Designing a nanobody against a Klebsiella pneumoniae Abi family protein

Target, an Abi family protein from Klebsiella pneumoniae: MSDLIPYQKPYQSSSDLCQKLQRDGLTIADVDNARKVLERCSYYRFKAYLIPFRDEATRRYYPEATFDKAHELYLFDQELRLLVLN

Starting nanobody (both chains are numbered sequentially as shown): QVQLQESGGGLVQAGGSLRLSCAASGSTKSIFQMGWYRQAPGKEREFVAGIILNIFTRYADSVKGRFTISRDNAKNTVYLQMNSLKPEDTAVYYCAVRLRGNRGSGFEPAGGMSYWGQGTQVTVSS

Structure prediction before any mutation:
């Protein structure tokens, strides 16, 4: 396998994760793309960028929250990390 | 370290408008979220509006449709346009920022914010 041992749960397919996010209120316009993003980014790492979009009191995503906005934040933060570290 | 300087507060009649500004200086490249909170006498500080980059905004229900948050990333400045002001909007308004990597609560809780301004008084007379 890889040098890193990925965390594995019985429930952790990218399709199952997208369904869970939608059940929690997140808008996902293109589920196939969202699955590919979660496969490439690891849900563990991507989850940090979902936190701002969720109402802590209800544990549901705000009505305005979308997967695409969270992905945009992830990409922006990765780009900025490279600029700061360099 | 980030320093925040609010401006634009003052006294205004009900139905009027004000525009608050908050300029950030210092280590501003690490700023992720900027927002406005307010605190009226005898009340806890409450969320008013917040913006992440130019991607995501939210407003407290009490100000939706009347207040607009915007951000000028080149100037590291956030604005709050406040229209149709009511006496209930009277408070000290605070600018706040959340840095990247700040593990926090969600978007709205004040405890997730990293740095705060000094506050600017807004008074709405009837």
């Amino acid at each position: 396998m890889s040098d890193l041992i990925p965390y594995q749960k019985p429930y952790q397919s990218s399709s199952d994760l997208c369904q869970k996010l939608q059940r929690d209120g997140l808008t996902i316009a293109d589920v196939d793309n969202a699955r590919k993003v979660l496969e490439r980014c690891s849900y563990y790492r991507f989850k940090a960028y979902l936190i701002p979009f969720r109402d802590e009191a209800t544990r549901r995503y705000y009505p305005e929250a979308t997967f695409d906005k969270a992905h945009e934040l992830y990409l922006f933060d990765q780009e900025l990390r490279l600029l700061v570290l360099n | 370290q980030v320093q925040l300087q609010e401006s634009g507060g003052g006294l205004v009649q009900a139905g009027g408008s004000l525009r608050l500004s908050c300029a950030a200086s210092g280590s501003t490249k690490s700023i992720f979220q900027m927002g406005w909170y307010r605190q009226a006498p005898g009340k806890e500080r409450e969320f008013v509006a917040g913006i992440i980059l130019n991607i995501f905004t939210r407003y407290a229900d009490s100000v939706k449709g009347r207040f607009t948050i915007s951000r000028d990333n080149a100037k590291n400045t956030v604005y709050l346009q406040m229209n149709s002001l009511k006496p209930e909007d009277t408070a000290v308004y605070y600018c706040a920022v959340r840095l990247r990597g700040n593990r926090g609560s969600g978007f709205e809780p004040a405890g997730g914010m990293s740095y705060w301004g000094q506050g600017t008084q807004v008074t709405v007379s009837s």

All structures and effects described here are computed predictions of the binding interface, not measurements.

1. Problem: What happens when the starting binder's CDR2 takes Leu53 to Phe and Phe56 to Pro? Solution: Predicted affinity decreases, and the starting design remains the incumbent. Leu53 originally rests on target Phe76, and Phe56 on target Phe53, Tyr62 and Glu64. The variant cannot be placed reliably, perhaps because proline removes an aromatic ring and constrains the loop.

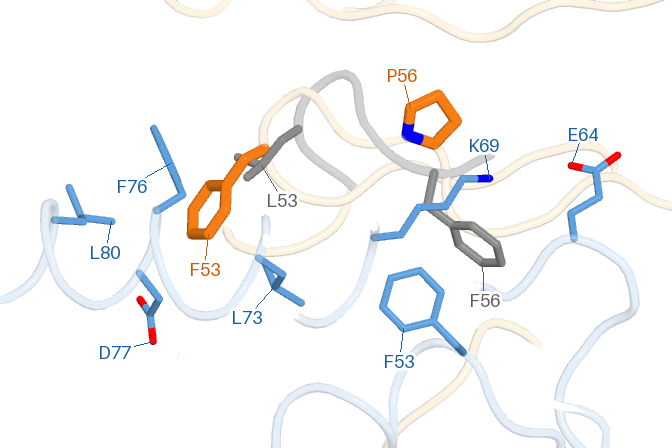
Binder Phe56 to Pro and Leu53 to Phe near target Phe53, Glu64 and Phe76, with old side chains gray, new ones orange and target residues blue. Each close-up shows one of several predicted models, with close polar atoms joined by dashes; a bond that most other predictions lack is treated as absent in the text.

2. Problem: How does the binder fare with Leu53 to Ile and Phe56 to Tyr? Solution: It is a poorer predicted binder, so the incumbent stays. No dependable pose emerges. Shifting a branch point and adding a hydroxyl are small changes, so the fit may be tight at one or both positions.

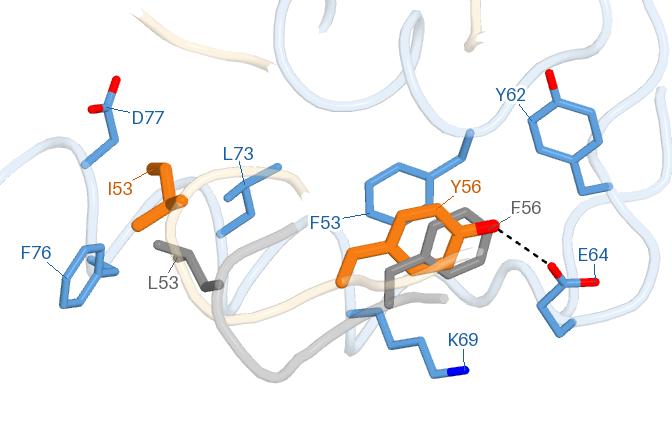
Binder Phe56 to Tyr and Leu53 to Ile near target Phe53, Tyr62 and Phe76.

3. Problem: What do Arg100 to Trp and Phe107 to Ile do in the binder's CDR3? Solution: Predicted affinity is essentially unchanged, and neither is kept. Trp100 gives up arginine's salt bridge to target Asp77 but lies against Leu73, Phe76, Asp77 and Leu80, possibly an even trade. Ile107 touches target Tyr62, as phenylalanine does.

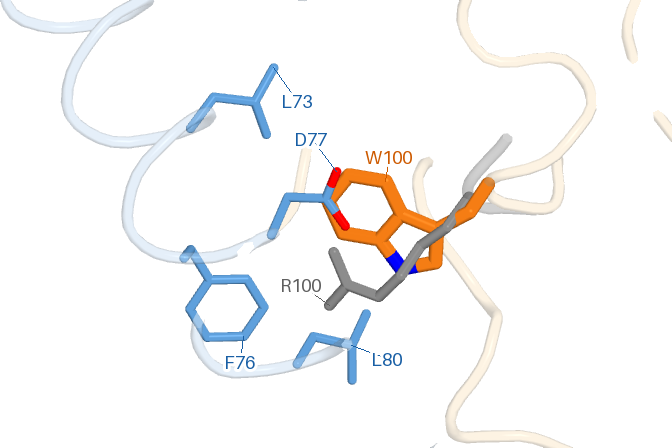
Binder Arg100 to Trp beside target Leu73, Phe76, Asp77 and Leu80.

4. Problem: What follows from Phe56 to Ser and Arg58 to Lys in the binder's CDR2? Solution: The pair is computed to be strongly unfavorable and is dropped. The original residues both contact target Tyr62, and Arg58 forms a salt bridge with target Glu64. The variant has no trustworthy pose, plausibly because serine cannot replace the ring's packing, though lysine may contribute.

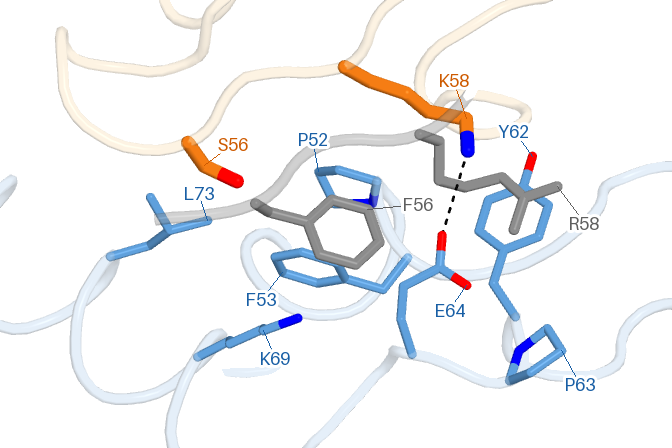
Binder Phe56 to Ser and Arg58 to Lys near target Phe53, Tyr62 and Glu64.

5. Problem: How do Gly106 to Ser and Phe107 to Ile affect the binder's CDR3? Solution: They are predicted to strengthen binding and enter the incumbent. Gly106 only grazes target Glu56, whereas Ser106 hydrogen-bonds to target Tyr62 and the Arg54 backbone. Ile107 stays on Tyr62 and adds a backbone-to-backbone hydrogen bond with target Pro52. These bonds probably anchor the loop, though neither mutation is tested alone.

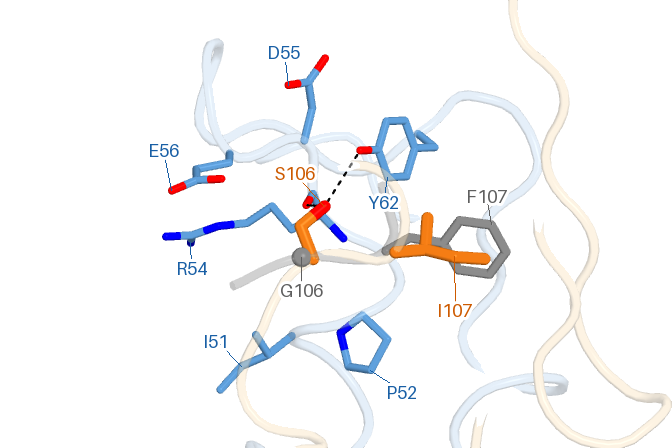
Binder Gly106 to Ser and Phe107 to Ile near target Pro52, Arg54, Glu56 and Tyr62.

6. Problem: What about binder Ile52 to Leu, in CDR2, with Ile107 to Phe? Solution: The computed effect is neutral, and the incumbent stands. Leu52 keeps target Leu73 and exchanges Pro52 for Phe53. Binder Phe32 also leaves Pro52, and binder Lys64 loses a salt bridge to target Glu64. Phe107 retains the Tyr62 contact and backbone bond, so neither requires isoleucine.

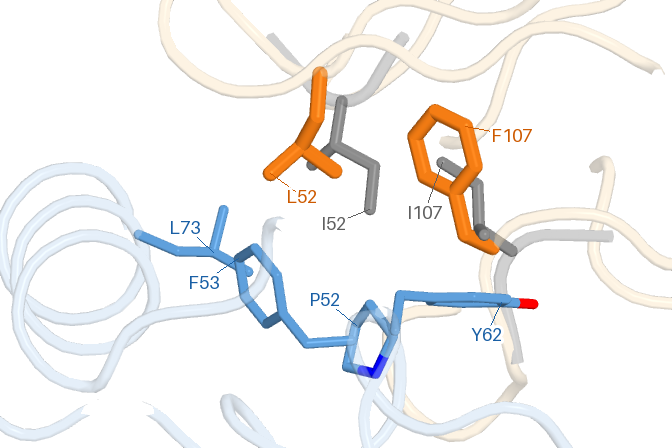
Binder Ile107 to Phe and Ile52 to Leu near target Pro52, Phe53, Tyr62 and Leu73.

7. Problem: What comes of binder Phe56 to Leu with Pro109 to Gly in CDR3? Solution: Predicted affinity falls, and both are discarded. Leu56 keeps target Phe53 but loses Tyr62 and Glu64, while Gly109 gives up proline's contact with target Glu56. Binder Ser106 gains a backbone hydrogen bond to Glu56, but the binder's Lys64 salt bridge disappears. Reduced packing is a likely cause.

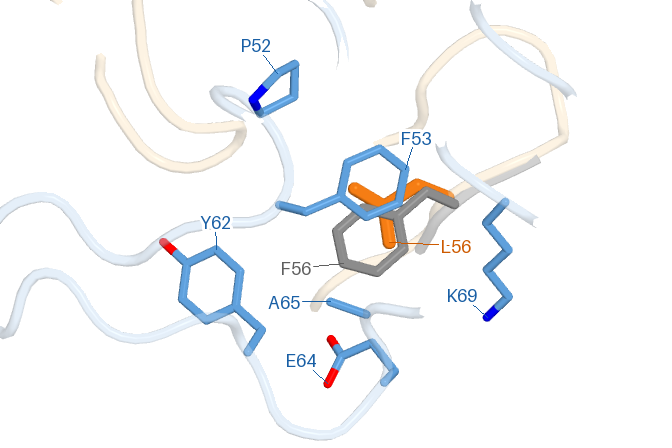
Binder Phe56 to Leu near target Phe53, Tyr62 and Glu64.

8. Problem: How does binder Arg58 to Lys perform with Glu108 to Gly in CDR3? Solution: The pair is predicted to weaken binding, leaving the incumbent in place. Lys58 still meets target Tyr62 but, despite its charge, makes no salt bridge to Glu64. Gly108 hardly reaches Tyr62, where glutamate packs. A new hydrogen bond from binder Ser106 to the target's Glu56 backbone apparently cannot compensate.

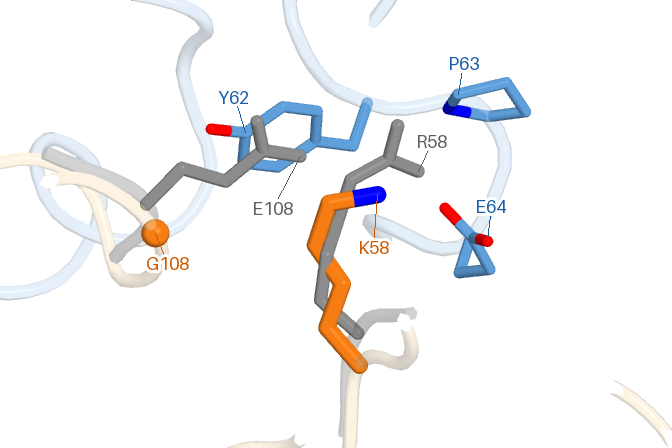
Binder Arg58 to Lys and Glu108 to Gly near target Tyr62, Pro63 and Glu64.

9. Problem: What results from binder Ser30 to Gly in CDR1 and Ser105 to Arg in CDR3? Solution: Predicted affinity increases, and both are carried forward. Before and after, position 30 has no lasting target contact and position 105 only brushes target Ile51 and Pro52. Elsewhere, binder Phe32 trades target Pro52 for Asp77, Arg100 reaches target Arg81, and Phe56 leaves Tyr62. These contacts do not clearly explain the gain.

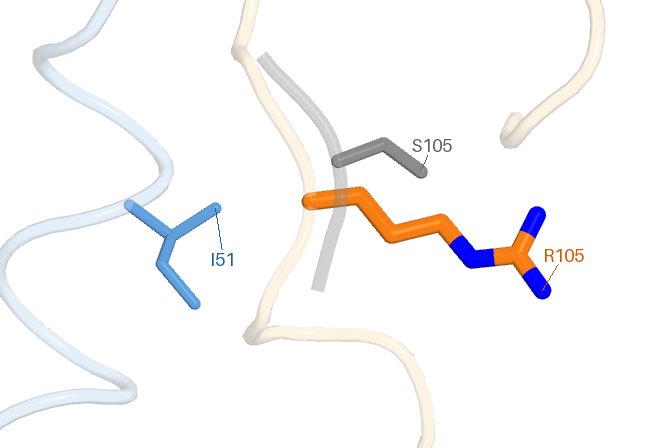
Binder Ser105 to Arg beside target Ile51.

10. Problem: What is the effect of binder Ile55 to Trp in CDR2 with Arg105 to Gln? Solution: This is a much poorer predicted binder and is set aside. Trp55 keeps target Glu72, Leu73 and Phe76 but loses Lys69, while Gln105 remains peripheral. Binder Phe32 leaves target Asp77, and binder Arg103 approaches the like-charged target Arg81. The bulky indole may disturb the fit, although the lost arginine could also matter.

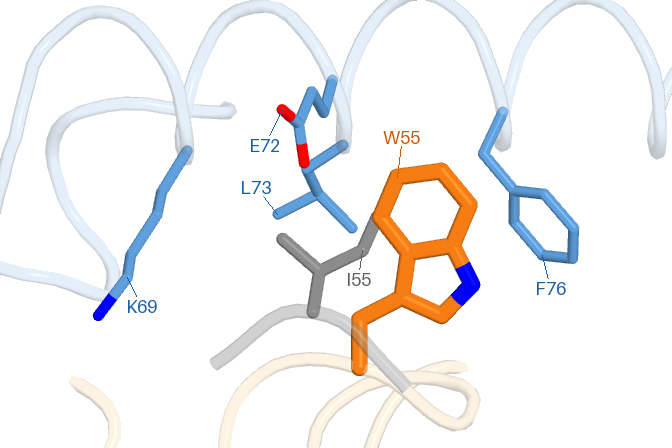
Binder Ile55 to Trp beside target Lys69, Glu72, Leu73 and Phe76.

11. Problem: What does binder Arg58 to Phe do alone? Solution: Predicted affinity drops sharply, so arginine stays. Phe58 lies against target Tyr62 and Glu64 but cannot form the salt bridge, and the nanobody adopts a different pose. Arginine seems to help orient the binder.

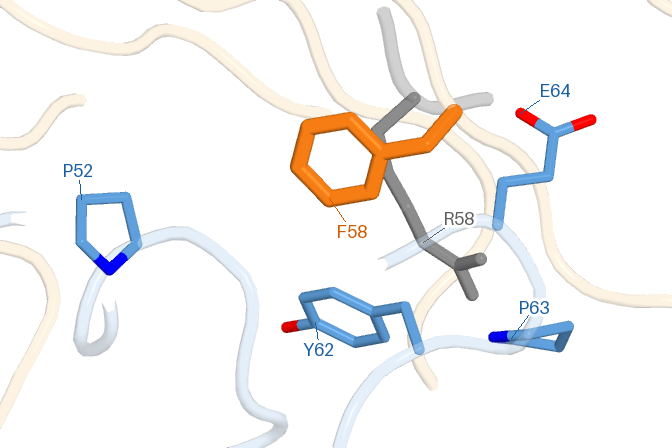
Binder Arg58 to Phe near target Tyr62, Pro63 and Glu64.

12. Problem: What does binder Glu108 to Gly do alone? Solution: It is computed to be highly unfavorable and is not kept. Position 108 loses target Tyr62, and binder Arg58 loses its salt bridge to target Glu64. Other contacts rearrange, with binder Arg105 and Ser106 gaining polar links to target Glu56. Glutamate probably both packs on the tyrosine and steadies a loop that glycine would loosen.

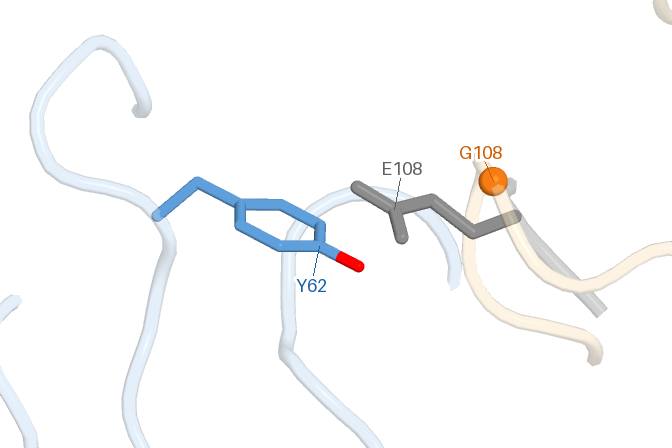
Binder Glu108 to Gly beside target Tyr62.

13. Problem: How does Arg103 to Leu in CDR3 affect the binder? Solution: It makes a better predicted binder, which becomes the incumbent. Leu103 keeps the packing on target Tyr49 while surrendering arginine's hydrogen bond to it and salt bridge to Asp77. Binder Phe32, Ile52 and Phe56 gain target Phe76, Phe53 and Tyr62 respectively, though the first two shed other contacts. Burying leucine may cost less than stripping water from arginine.

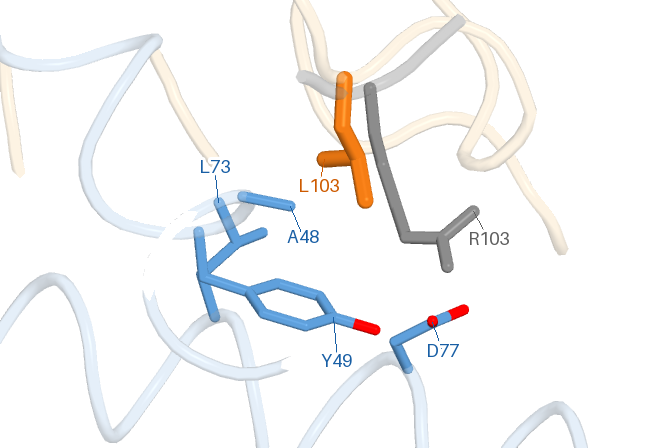
Binder Arg103 to Leu near target Ala48, Tyr49 and Asp77.

14. Problem: What happens with binder Ile55 to Leu? Solution: Predicted affinity holds about level, and isoleucine stays. Leu55 keeps target Glu72 but loses the packing and backbone hydrogen bond with Lys69, suggesting that these contribute little here.

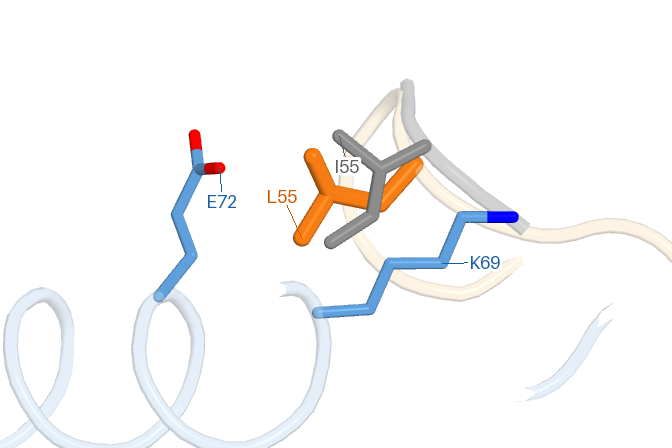
Binder Ile55 to Leu beside target Lys69 and Glu72.

15. Problem: How does binder Arg58 to Phe fare alongside Arg105 to Lys? Solution: The pair is predicted to weaken binding greatly, and the incumbent holds. Arg105 by now packs against target Glu56 and forms a salt bridge with it; lysine does neither. Phe58 still touches target Tyr62, but the pose shifts, pulling binder Phe32, Leu53 and Ile55 off some helical contacts as others form. Step 11 suggests that Phe58 could suffice for the loss.

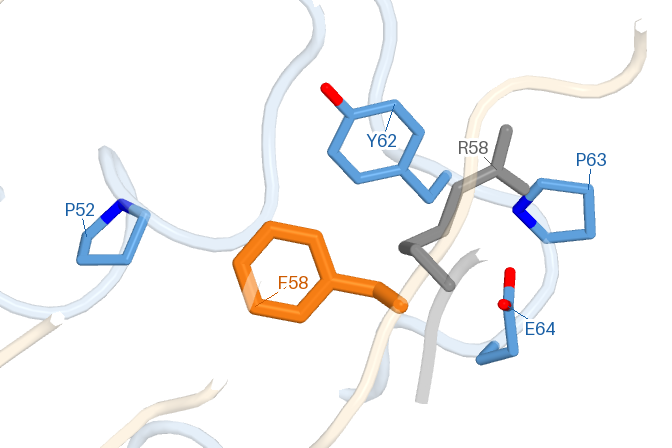
Binder Arg58 to Phe near target Pro52, Tyr62 and Glu64.

16. Problem: What follows from binder Arg100 to Asp and Leu103 to Asp? Solution: Predicted affinity decreases steeply, and both are dropped. In the incumbent, Arg100 pairs with target Asp77 and touches Leu80 and Arg81, while Leu103 rests on Tyr49. The variant has no reliable pose. Carboxylates would plausibly repel Asp77 and suit the greasy surface around it poorly.

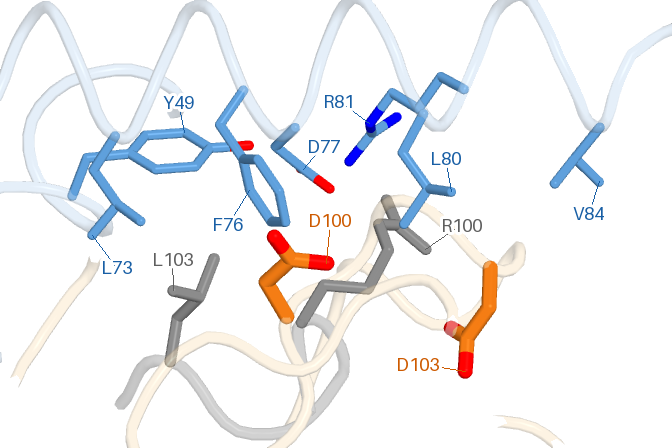
Binder Arg100 to Asp and Leu103 to Asp, laid onto the earlier design's pose, near target Tyr49, Asp77, Leu80 and Arg81.

17. Problem: What do binder Arg100 to Phe and Pro109 to Ser bring? Solution: They are computed to be favorable and join the incumbent. Phe100 spreads over target Tyr49, Leu73, Phe76, Asp77 and Leu80, giving up the salt bridge but removing a positive charge near Arg81. Ser109 only skims target Glu56, binder Phe32 leaves Phe76, and Ser106 loses its bond to the target's Arg54 backbone. The ring's packing is the likelier cause, but it is not isolated, and tryptophan in step 3 brings no net gain in a different background.

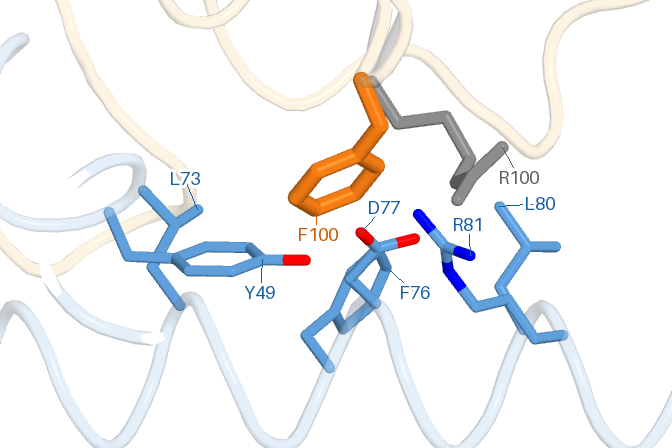
Binder Arg100 to Phe among target Tyr49, Leu73, Phe76, Asp77, Leu80 and Arg81.

The best design overall combines steps 5, 9, 13 and 17. It is a far better predicted binder than the start, with a confidently modelled interface: QVQLQESGGGLVQAGGSLRLSCAASGSTKGIFQMGWYRQAPGKEREFVAGIILNIFTRYADSVKGRFTISRDNAKNTVYLQMNSLKPEDTAVYYCAVRLFGNLGRSIESAGGMSYWGQGTQVTVSS

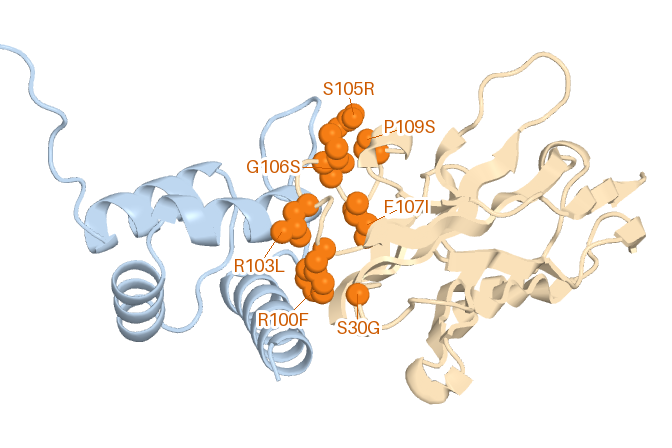
The whole final complex, with the target pale blue, the binder pale orange and side chains that differ from the start as orange spheres.

On the target's helical surface around Tyr49, Leu73, Phe76 and Leu80, the predictions favor hydrophobic side chains: binder Phe100 and Leu103, supported by Phe32, Ile52 and Leu53. Salt bridges to target Asp77 appear dispensable. Binder Phe56 suits the patch around target Phe53 and Tyr62, and isoleucine or leucine at binder position 55 suits the site beside target Glu72.

Along the target's loop, the predictions favor a more polar set: binder Arg105 pairing with Glu56, Ser106 hydrogen-bonding to Glu56 and Tyr62, and Arg58 and Glu108 resting on Tyr62. Binder position 107, as isoleucine or phenylalanine, supplies a backbone bond to target Pro52.

The clearest things to avoid are phenylalanine at binder position 58 and glycine at 108. On the evidence of paired mutations only, the predictions also disfavor replacing binder Phe56, tryptophan at 55, and aspartates at 100 and 103.